The target is a DUF4286 domain-containing protein from Candidatus Melainabacteria.

Target sequence: MLVYEVNLEVKEEAKFAFAGWLPGHIDQMLKFEGFKAAQWFFRNHEEEEREPDGTQLWTIQYIVESKDNLETYLKRHAPKMREEALTKFGDKFKASRRVLHLLSVAGADFGD

Starting antibody Fv, with VH and VL each numbered sequentially: VH: QVQLVESGPGRVKPSQTLSLTCTVSGDSVSNDDYFWNWIRQPAGKELEWIGRIDSDESKFYNPSLKSRVTISVDRSKNEFSLTLNSVTAADTAVYFCGRNSIETGTDYWGQGTLVTVSS VL: AIQMTQSPSTLSASVGDRVTITCRASQDILSFLAWYQQKPGKAPKLLIYDATKLQSGVPTRFSGSGSGTEFTLTISSLQPDDFASYYCQQLLGAWTFGRGTKVEIK

Folding the sequences together gives this model.
């Protein structure tokens, strides 16, 4: 199990258009083999010790079943999915990505 | 002046398909600034968003209805449509079409059309 | 799905009263919230967008406040035209509405 994490900096003037587009984009991502769930977060500039810079800080974490699933996505689908965002929003956002590999889960049941 | 008008049958039998059309004037369903959405309201109950379609024909549906819903656009007629399959009495409601942006919410609404699901 | 808890469900008031209606979101929705007015037999009318911004043509006695999880619609001095139902709507993710507040004449 891994997390494919997409970190977005969205210019304030594009936040509404991006927020309107993003849920449908996430639904498309979840159709890829092994992509099981997604969570959309905002990040607070102050909590990250960043100065306000006219952007919204958003993170999408995709839960991906296997490394093979993610590699298939990255090789076969990611260029098109990234191009869709670039075509629609141009220079109004920046994206960075990282992959998190689960080592262990600790604590009580997350449902309770 | 933007105007939206719902049309379709007022009564649908259980297990059949509900189909509605929204005719748009004063704006284009191809306008990149907006989504075109369907909302319903059962008598005395809350508004329920059904789904939306954008100018690129990207669709996003209410998860509770997703398996039964299709929204489509006819650019030549400047219309968008709702199809809801396998209806029950719980689908009896006034159905509104609307123009929406995330910033403004739904700024233009149709007047609404009552659809009754009964034998 | 993001749940919107709207209170009160019914509010009795007189012309000239200050009216306050509250919506609470089940999670942080930033400012992605709209307020609507609906009269019987009619479609809703947009009042407030982006939580605090007044829609064009809406009287200045209407105002919105809040962000995150708690939001308020205020009518500073209730007028006869304001007896109606009011709904909040969140616009983050799959859109959901509050159950409404009916403002009735006392």
């Amino acid at each position: 199990m891994l997390v494919y994490e997409v970190n977005l900096e969205v210019k304030e003037e594009a936040k509404f258009a991006f927020a309107g587009w993003l849920p449908g984009h996430i639904d498309q991502m979840l159709k890829f083999e092994g992509f099981k769930a997604a969570q959309w977060f905002f990040r607070n500039h102050e909590e990250e010790e960043r100065e306000p810079d006219g952007t919204q800080l958003w993170t999408i974490q995709y839960i991906v079943e296997s490394k093979d699933n993610l590699e298939t996505y990255l090789k076969r689908h990611a260029p098109k999915m990234r191009e869709e965002a670039l075509t629609k929003f141009g220079d109004k956002f920046k994206a960075s990505r990282r992959v998190l590999h689960l080592l262990s889960v600790a604590g009580a049941d997350f449902g309770d | 002046q933007v105007q939206l008008v719902e049309s379709g049958p007022g009564r649908v039998k259980p297990s059949q398909t509900l189909s509605l059309t929204c005719t748009v004037s004063g704006d284009s369903v191809s306008n990149d600034d907006y989504f075109w959405n369907w909302i319903r309201q059962p008598a005395g109950k809350e508004l329920e968003w059904i789904g939306r379609i954008d100018s690129d024909e990207s669709k996003f549906y209410n998860p509770s209805l997703k398996s039964r819903v299709t929204i489509s656009v006819d650019r030549s007629k400047n219309e968008f449509s709702l199809t809801l399959n396998s209806v029950t009495a719980a689908d009896t409601a006034v159905y509104f079409c609307g123009r929406n942006s995330i910033e403004t919410g739904t700024d233009y609404w149709g007047q609404g059309t009552l659809v009754t699901v009964s034998s | 799905a993001i749940q919107m808890t709207q209170s009160p469900s019914t509010l009795s008031a007189s012309v000239g009263d200050r009216v306050t209606i509250t919506c609470r979101a089940s999670q942080d929705i930033l400012s992605f919230l709209a307020w609507y007015q609906q009269k019987p037999g009619k479609a809703p009318k947009l009042l407030i967008y982006d939580a605090t911004k007044l829609q064009s043509g809406v009287p200045t006695r209407f105002s919105g406040s809040g962000s995150g999880t708690e939001f308020t619609l205020t009518i500073s001095s209730l007028q006869p035209d304001d007896f109606a139902s009011y709904y909040c709507q969140q616009l983050l993710g799959a859109w959901t509405f509050g159950r409404g507040t009916k403002v009735e004449i006392k």

All structures and binding effects here are computed, so treat them as plausible guesses rather than measurements.

What happens when VH E103D shortens an acidic side chain in CDR-H3?

Prediction: The design ranks higher and becomes the parent for the next step. VH Glu103 rests against target Phe16, whereas Asp only grazes target Glu13 and Phe16. VL Ser31 gains a hydrogen bond to target Lys15, VH Arg52 settles against target Gly20, and VH Ile102 trades target Phe16 and Gly20 for Ala17. The shorter side chain may let the interface seat differently.

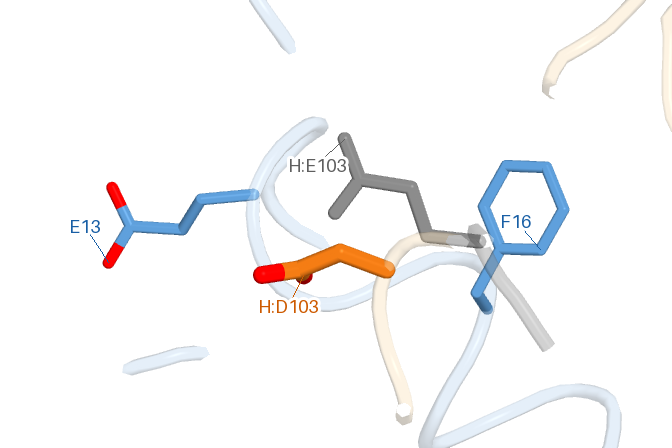
VH E103D near target Glu13 and Phe16, with the old side chain overlaid in gray, the new one orange and target residues blue. Throughout, dashed lines are the polar contacts of just the one model drawn; a bond that most other predictions lack is treated as absent in the text.

How do VH R52K in CDR-H2 and VH D103W fare together?

Prediction: They rank lower, so the parent stays. Lys keeps Arg's hydrogen bond to the backbone of target Gly20 but loses the packing there, while Trp leans on target Glu13. Either the reduced packing or the exchange of a small acid for a bulky ring could be responsible.

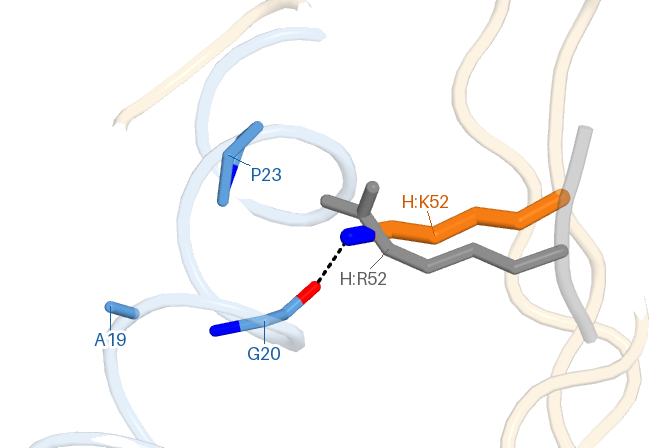
VH R52K beside target Ala19, Gly20 and Pro23.

What about VH K59S in CDR-H2 with VL L30Q in CDR-L1?

Prediction: The pair appears harmless, but is not kept. Ser gives up only a glancing contact with target Gly24, and Gln lies against target Phe42 just as Leu does.

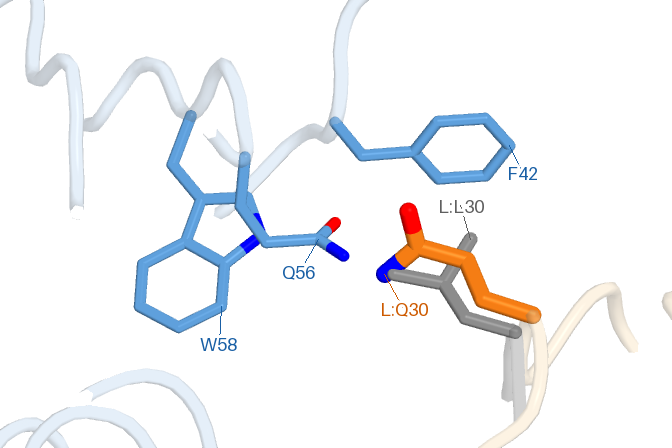
VL L30Q with target Phe42, Gln56 and Trp58.

What comes of two larger side chains, VH D56E in CDR-H2 and VL L30F?

Prediction: A large predicted loss. In the parent, VH Asp56 forms a salt bridge with target Lys88 and VL Leu30 meets target Phe42. The variant cannot be placed reliably on the target, even though the edits preserve charge and hydrophobic character, respectively.

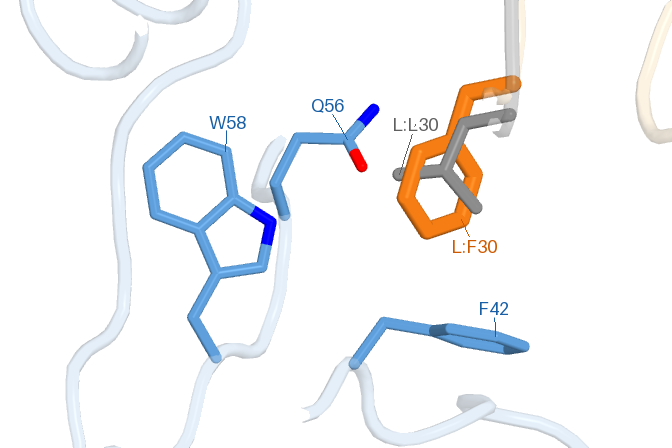
VL L30F with target Phe42, Gln56 and Trp58.

Does trimming CDR-L2 with VL Q55A matter?

Prediction: The rank is about the same, and the parent stays. Neither Gln nor Ala makes lasting contact with the target.

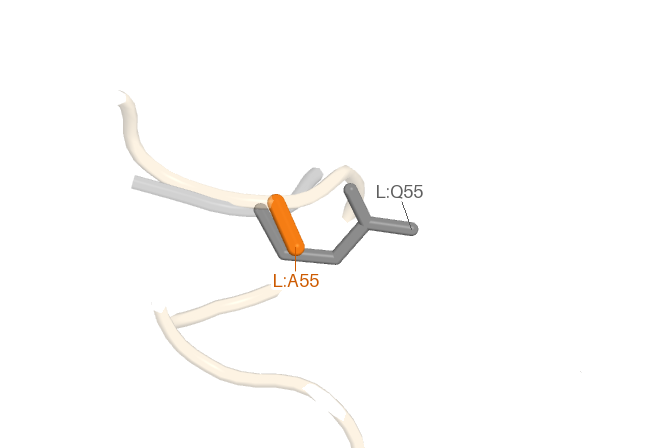
VL Q55A, with no target residue near enough to draw.

Where does VL F32D in CDR-L1 lead when paired with VL L92M in CDR-L3?

Prediction: To a far poorer predicted binder. The parent's VL Phe32 nestles among target Lys15, Phe16, Ala19 and Trp58, and VL Leu92 touches target Trp40. A carboxylate probably suits this largely nonpolar patch badly, but the variant's placement is uncertain and the edits are not separated.

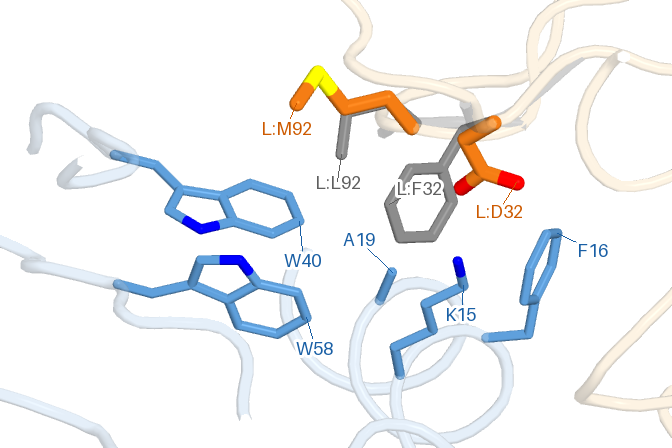
VL F32D and L92M with target Lys15, Phe16, Ala19, Trp40 and Trp58.

What if one step combines VH D54E, F60M and I102Q with VL D50A?

Prediction: It ranks far lower. In the parent, VH Asp54 pairs with target Lys88, VH Phe60 covers target Pro23 and Asp27, and VH Ile102 meets target Ala17. VL Asp50 forms a salt bridge with target Lys15 and touches Phe16. No dependable model of the variant shows which disturbance matters most.

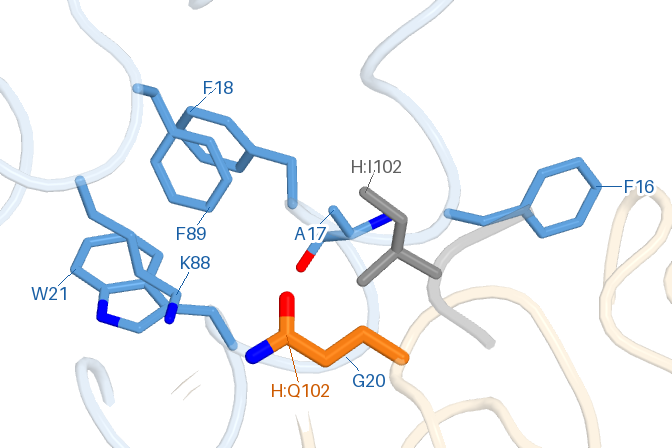
VH I102Q among target Phe16, Ala17, Phe18, Gly20, Trp21, Lys88 and Phe89.

How does the design respond to VH R52L and F60N plus VL D28T and G93R?

Prediction: The set is predicted to be very harmful, and its binding geometry is unresolved. Leu cannot reproduce the hydrogen bond from VH Arg52 to target Gly20, and Asn removes the ring over target Pro23 and Asp27. The parent's VL Asp28 contacts target Phe42, while VL Gly93 skims target Ala19, Pro23 and Trp40, where Arg may not fit.

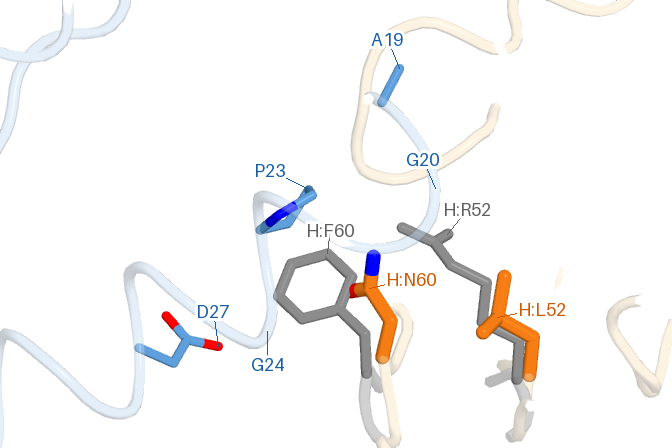
VH F60N and R52L near target Ala19, Gly20, Pro23, Gly24 and Asp27.

What is the effect of VH F60W with VL G93S?

Prediction: A steep predicted loss, with no trustworthy pose. Both edits add bulk near target Pro23, which VH Phe60 rests on and VL Gly93 brushes. Crowding is possible, but remains a guess.

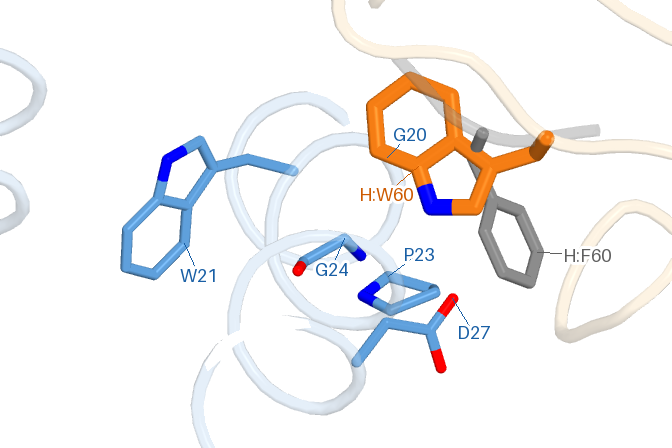
VH F60W with target Gly20, Trp21, Pro23, Gly24 and Asp27.

Suppose VL L30Q returns, this time alongside VH S58N in CDR-H2?

Prediction: This is a better predicted binder, and both edits carry forward. VH Ser58 scarcely reaches target Trp21, whereas Asn hydrogen bonds to its backbone and packs against it and target Gly24. VL Gln30 preserves the contact with target Phe42. The added reach of Asn is a plausible explanation, although neither edit is tried alone.

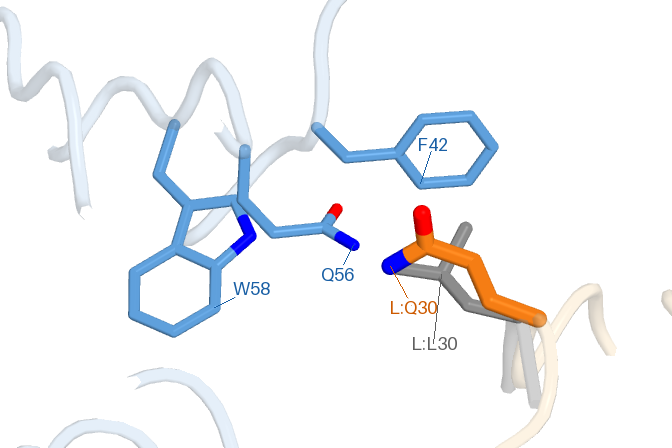
VL L30Q beside target Phe42, Gln56 and Trp58.

What do VL D28M and F32N do in CDR-L1?

Prediction: The variant ranks much lower and has no reliable placement. In the parent, VL Asp28 meets target Phe42, and VL Phe32 meets target Lys15, Phe16 and Ala19. Replacing that ring with a small polar group again accompanies a large loss, though again with another edit present.

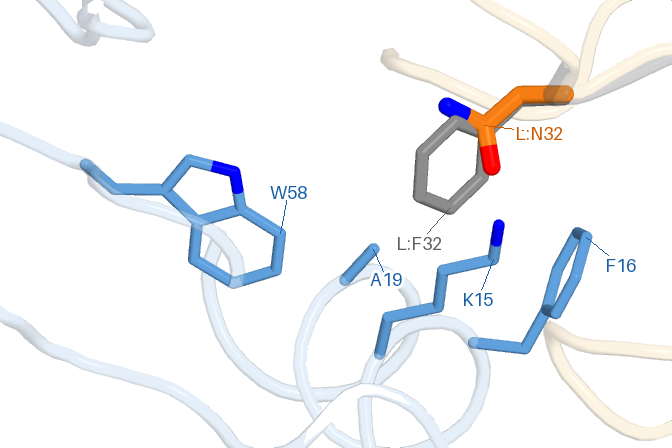
VL F32N with target Lys15, Phe16, Ala19 and Trp58.

And the aromatic pair VL F32Y and L92F?

Prediction: A predicted loss. Tyr retains the contacts with target Lys15, Phe16 and Ala19, and VL Phe92 keeps target Trp40 while adding Ala19. These contacts do not explain the drop.

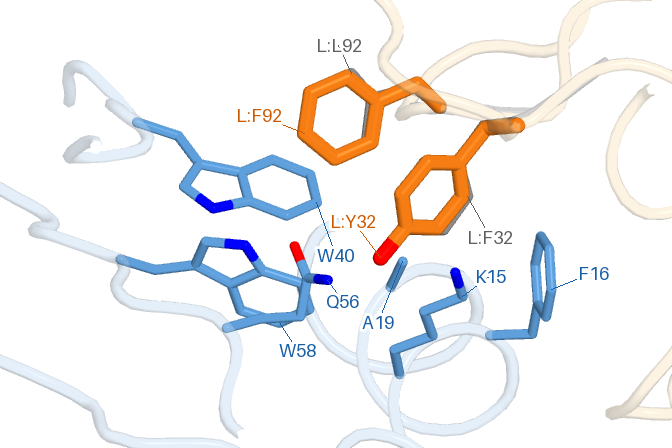
VL F32Y and L92F with target Lys15, Phe16, Ala19, Trp40, Gln56 and Trp58.

What follows from VH N31S, F60Y and I102F together with VL L91P?

Prediction: The combination ranks higher and becomes the parent. VH Tyr60 keeps Phe's contacts with target Pro23, Gly24 and Asp27. VH Phe102 touches target Ala17 as Ile does, adds a hydrogen bond between their backbones, and reaches target Lys88. In CDR-L3, VL Pro91 newly grazes target Ala19, which VL Phe32 releases. VH position 31, in CDR-H1, stays clear of the target. No single edit can claim the gain.

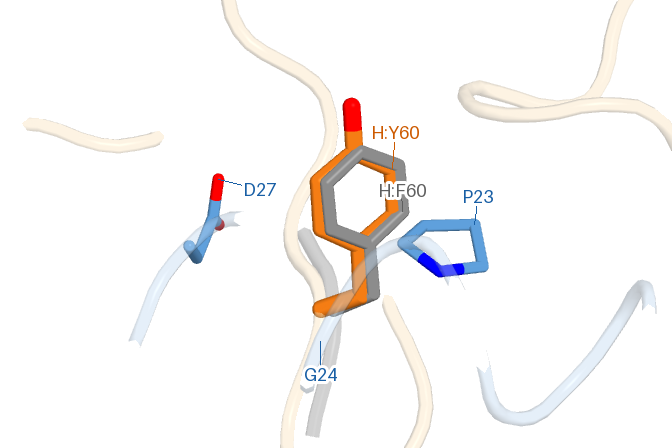
VH F60Y with target Pro23, Gly24 and Asp27.

How do two hydrophobic edits, VH D56L and VL G93V, compare with the parent?

Prediction: They are predicted to be harmful. Leu forfeits Asp's salt bridge to target Lys88. Val presses on target Trp40, which Gly only skims, and VL Phe32 picks up target Ala19 and Trp58. The cost may lie in the lost charge or the added bulk.

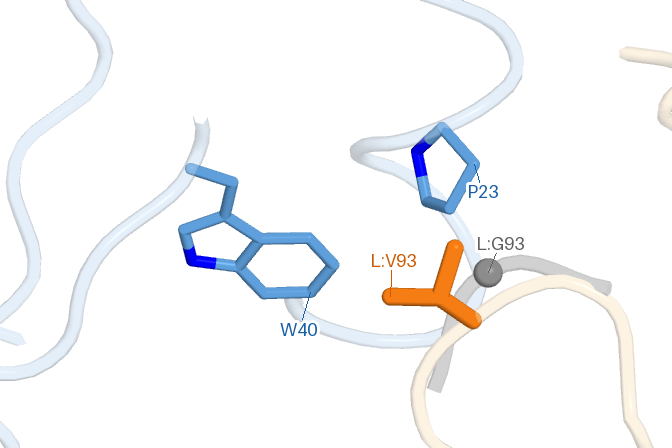
VL G93V near target Pro23 and Trp40.

What do VH S101A and T104D bring to CDR-H3?

Prediction: A predicted gain, and both are kept. Neither position holds a steady target contact before or after, so the effect is probably indirect, perhaps through loop shape. VH Phe102 shifts its packing from target Ala17 and Lys88 to Phe16, and VH Asp103 gains target Ala14. Target Lys88 loses its salt bridge with VH Asp56 but gains a hydrogen bond from the backbone of VH Asp32.

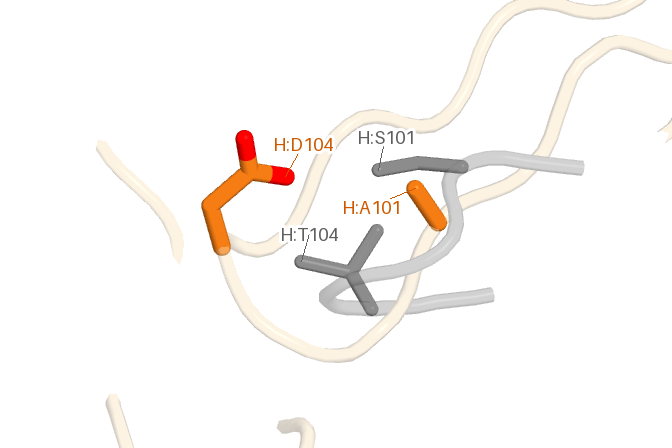
VH S101A and T104D, with no target residue near enough to draw.

This last design is the best overall, a far better predicted binder than the start, with a confidently modelled interface. It carries VH N31S, S58N, F60Y, S101A, I102F, E103D and T104D, plus VL L30Q and L91P.

Final sequence: VH: QVQLVESGPGRVKPSQTLSLTCTVSGDSVSSDDYFWNWIRQPAGKELEWIGRIDSDENKYYNPSLKSRVTISVDRSKNEFSLTLNSVTAADTAVYFCGRNAFDDGTDYWGQGTLVTVSS VL: AIQMTQSPSTLSASVGDRVTITCRASQDIQSFLAWYQQKPGKAPKLLIYDATKLQSGVPTRFSGSGSGTEFTLTISSLQPDDFASYYCQQPLGAWTFGRGTKVEIK

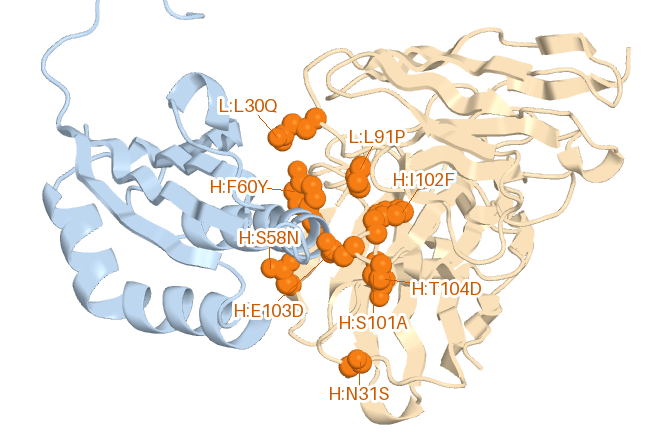
The final complex, with the target pale blue, the binder pale orange and side chains that differ from the start as orange spheres.

The predictions favor a binder that follows the target's helical stretch from Lys15 to Asp27 with aromatic rings and backbone hydrogen bonds. VL Phe32 and VH Phe102 meet target Phe16, VH Phe35 covers target Ala17, Gly20 and Trp21, and Phe or Tyr at VH 60 lies over target Pro23. VH Arg52 and Asn58 bond to the backbone of target Gly20 and Trp21, respectively. VH Asp103, the only edit predicted to help in isolation, ends up bonding to the target backbone from Lys15 to Ala17.

Around this core, the models favor complementary charges: VL Asp50 for target Lys15, VH Asp54 for target Lys88, and VH Lys66 for target Asp27. Either Leu or Gln at VL 30 suits target Phe42.

The predictions argue against small polar residues at VL 32, replacing VH Arg52, VH Asp56 or VL Leu92, and adding a side chain at VL Gly93, although all these warnings come from combined edits. Extra packing alone does not ensure a predicted gain, and CDR-H3 positions that never settle against the target can still matter.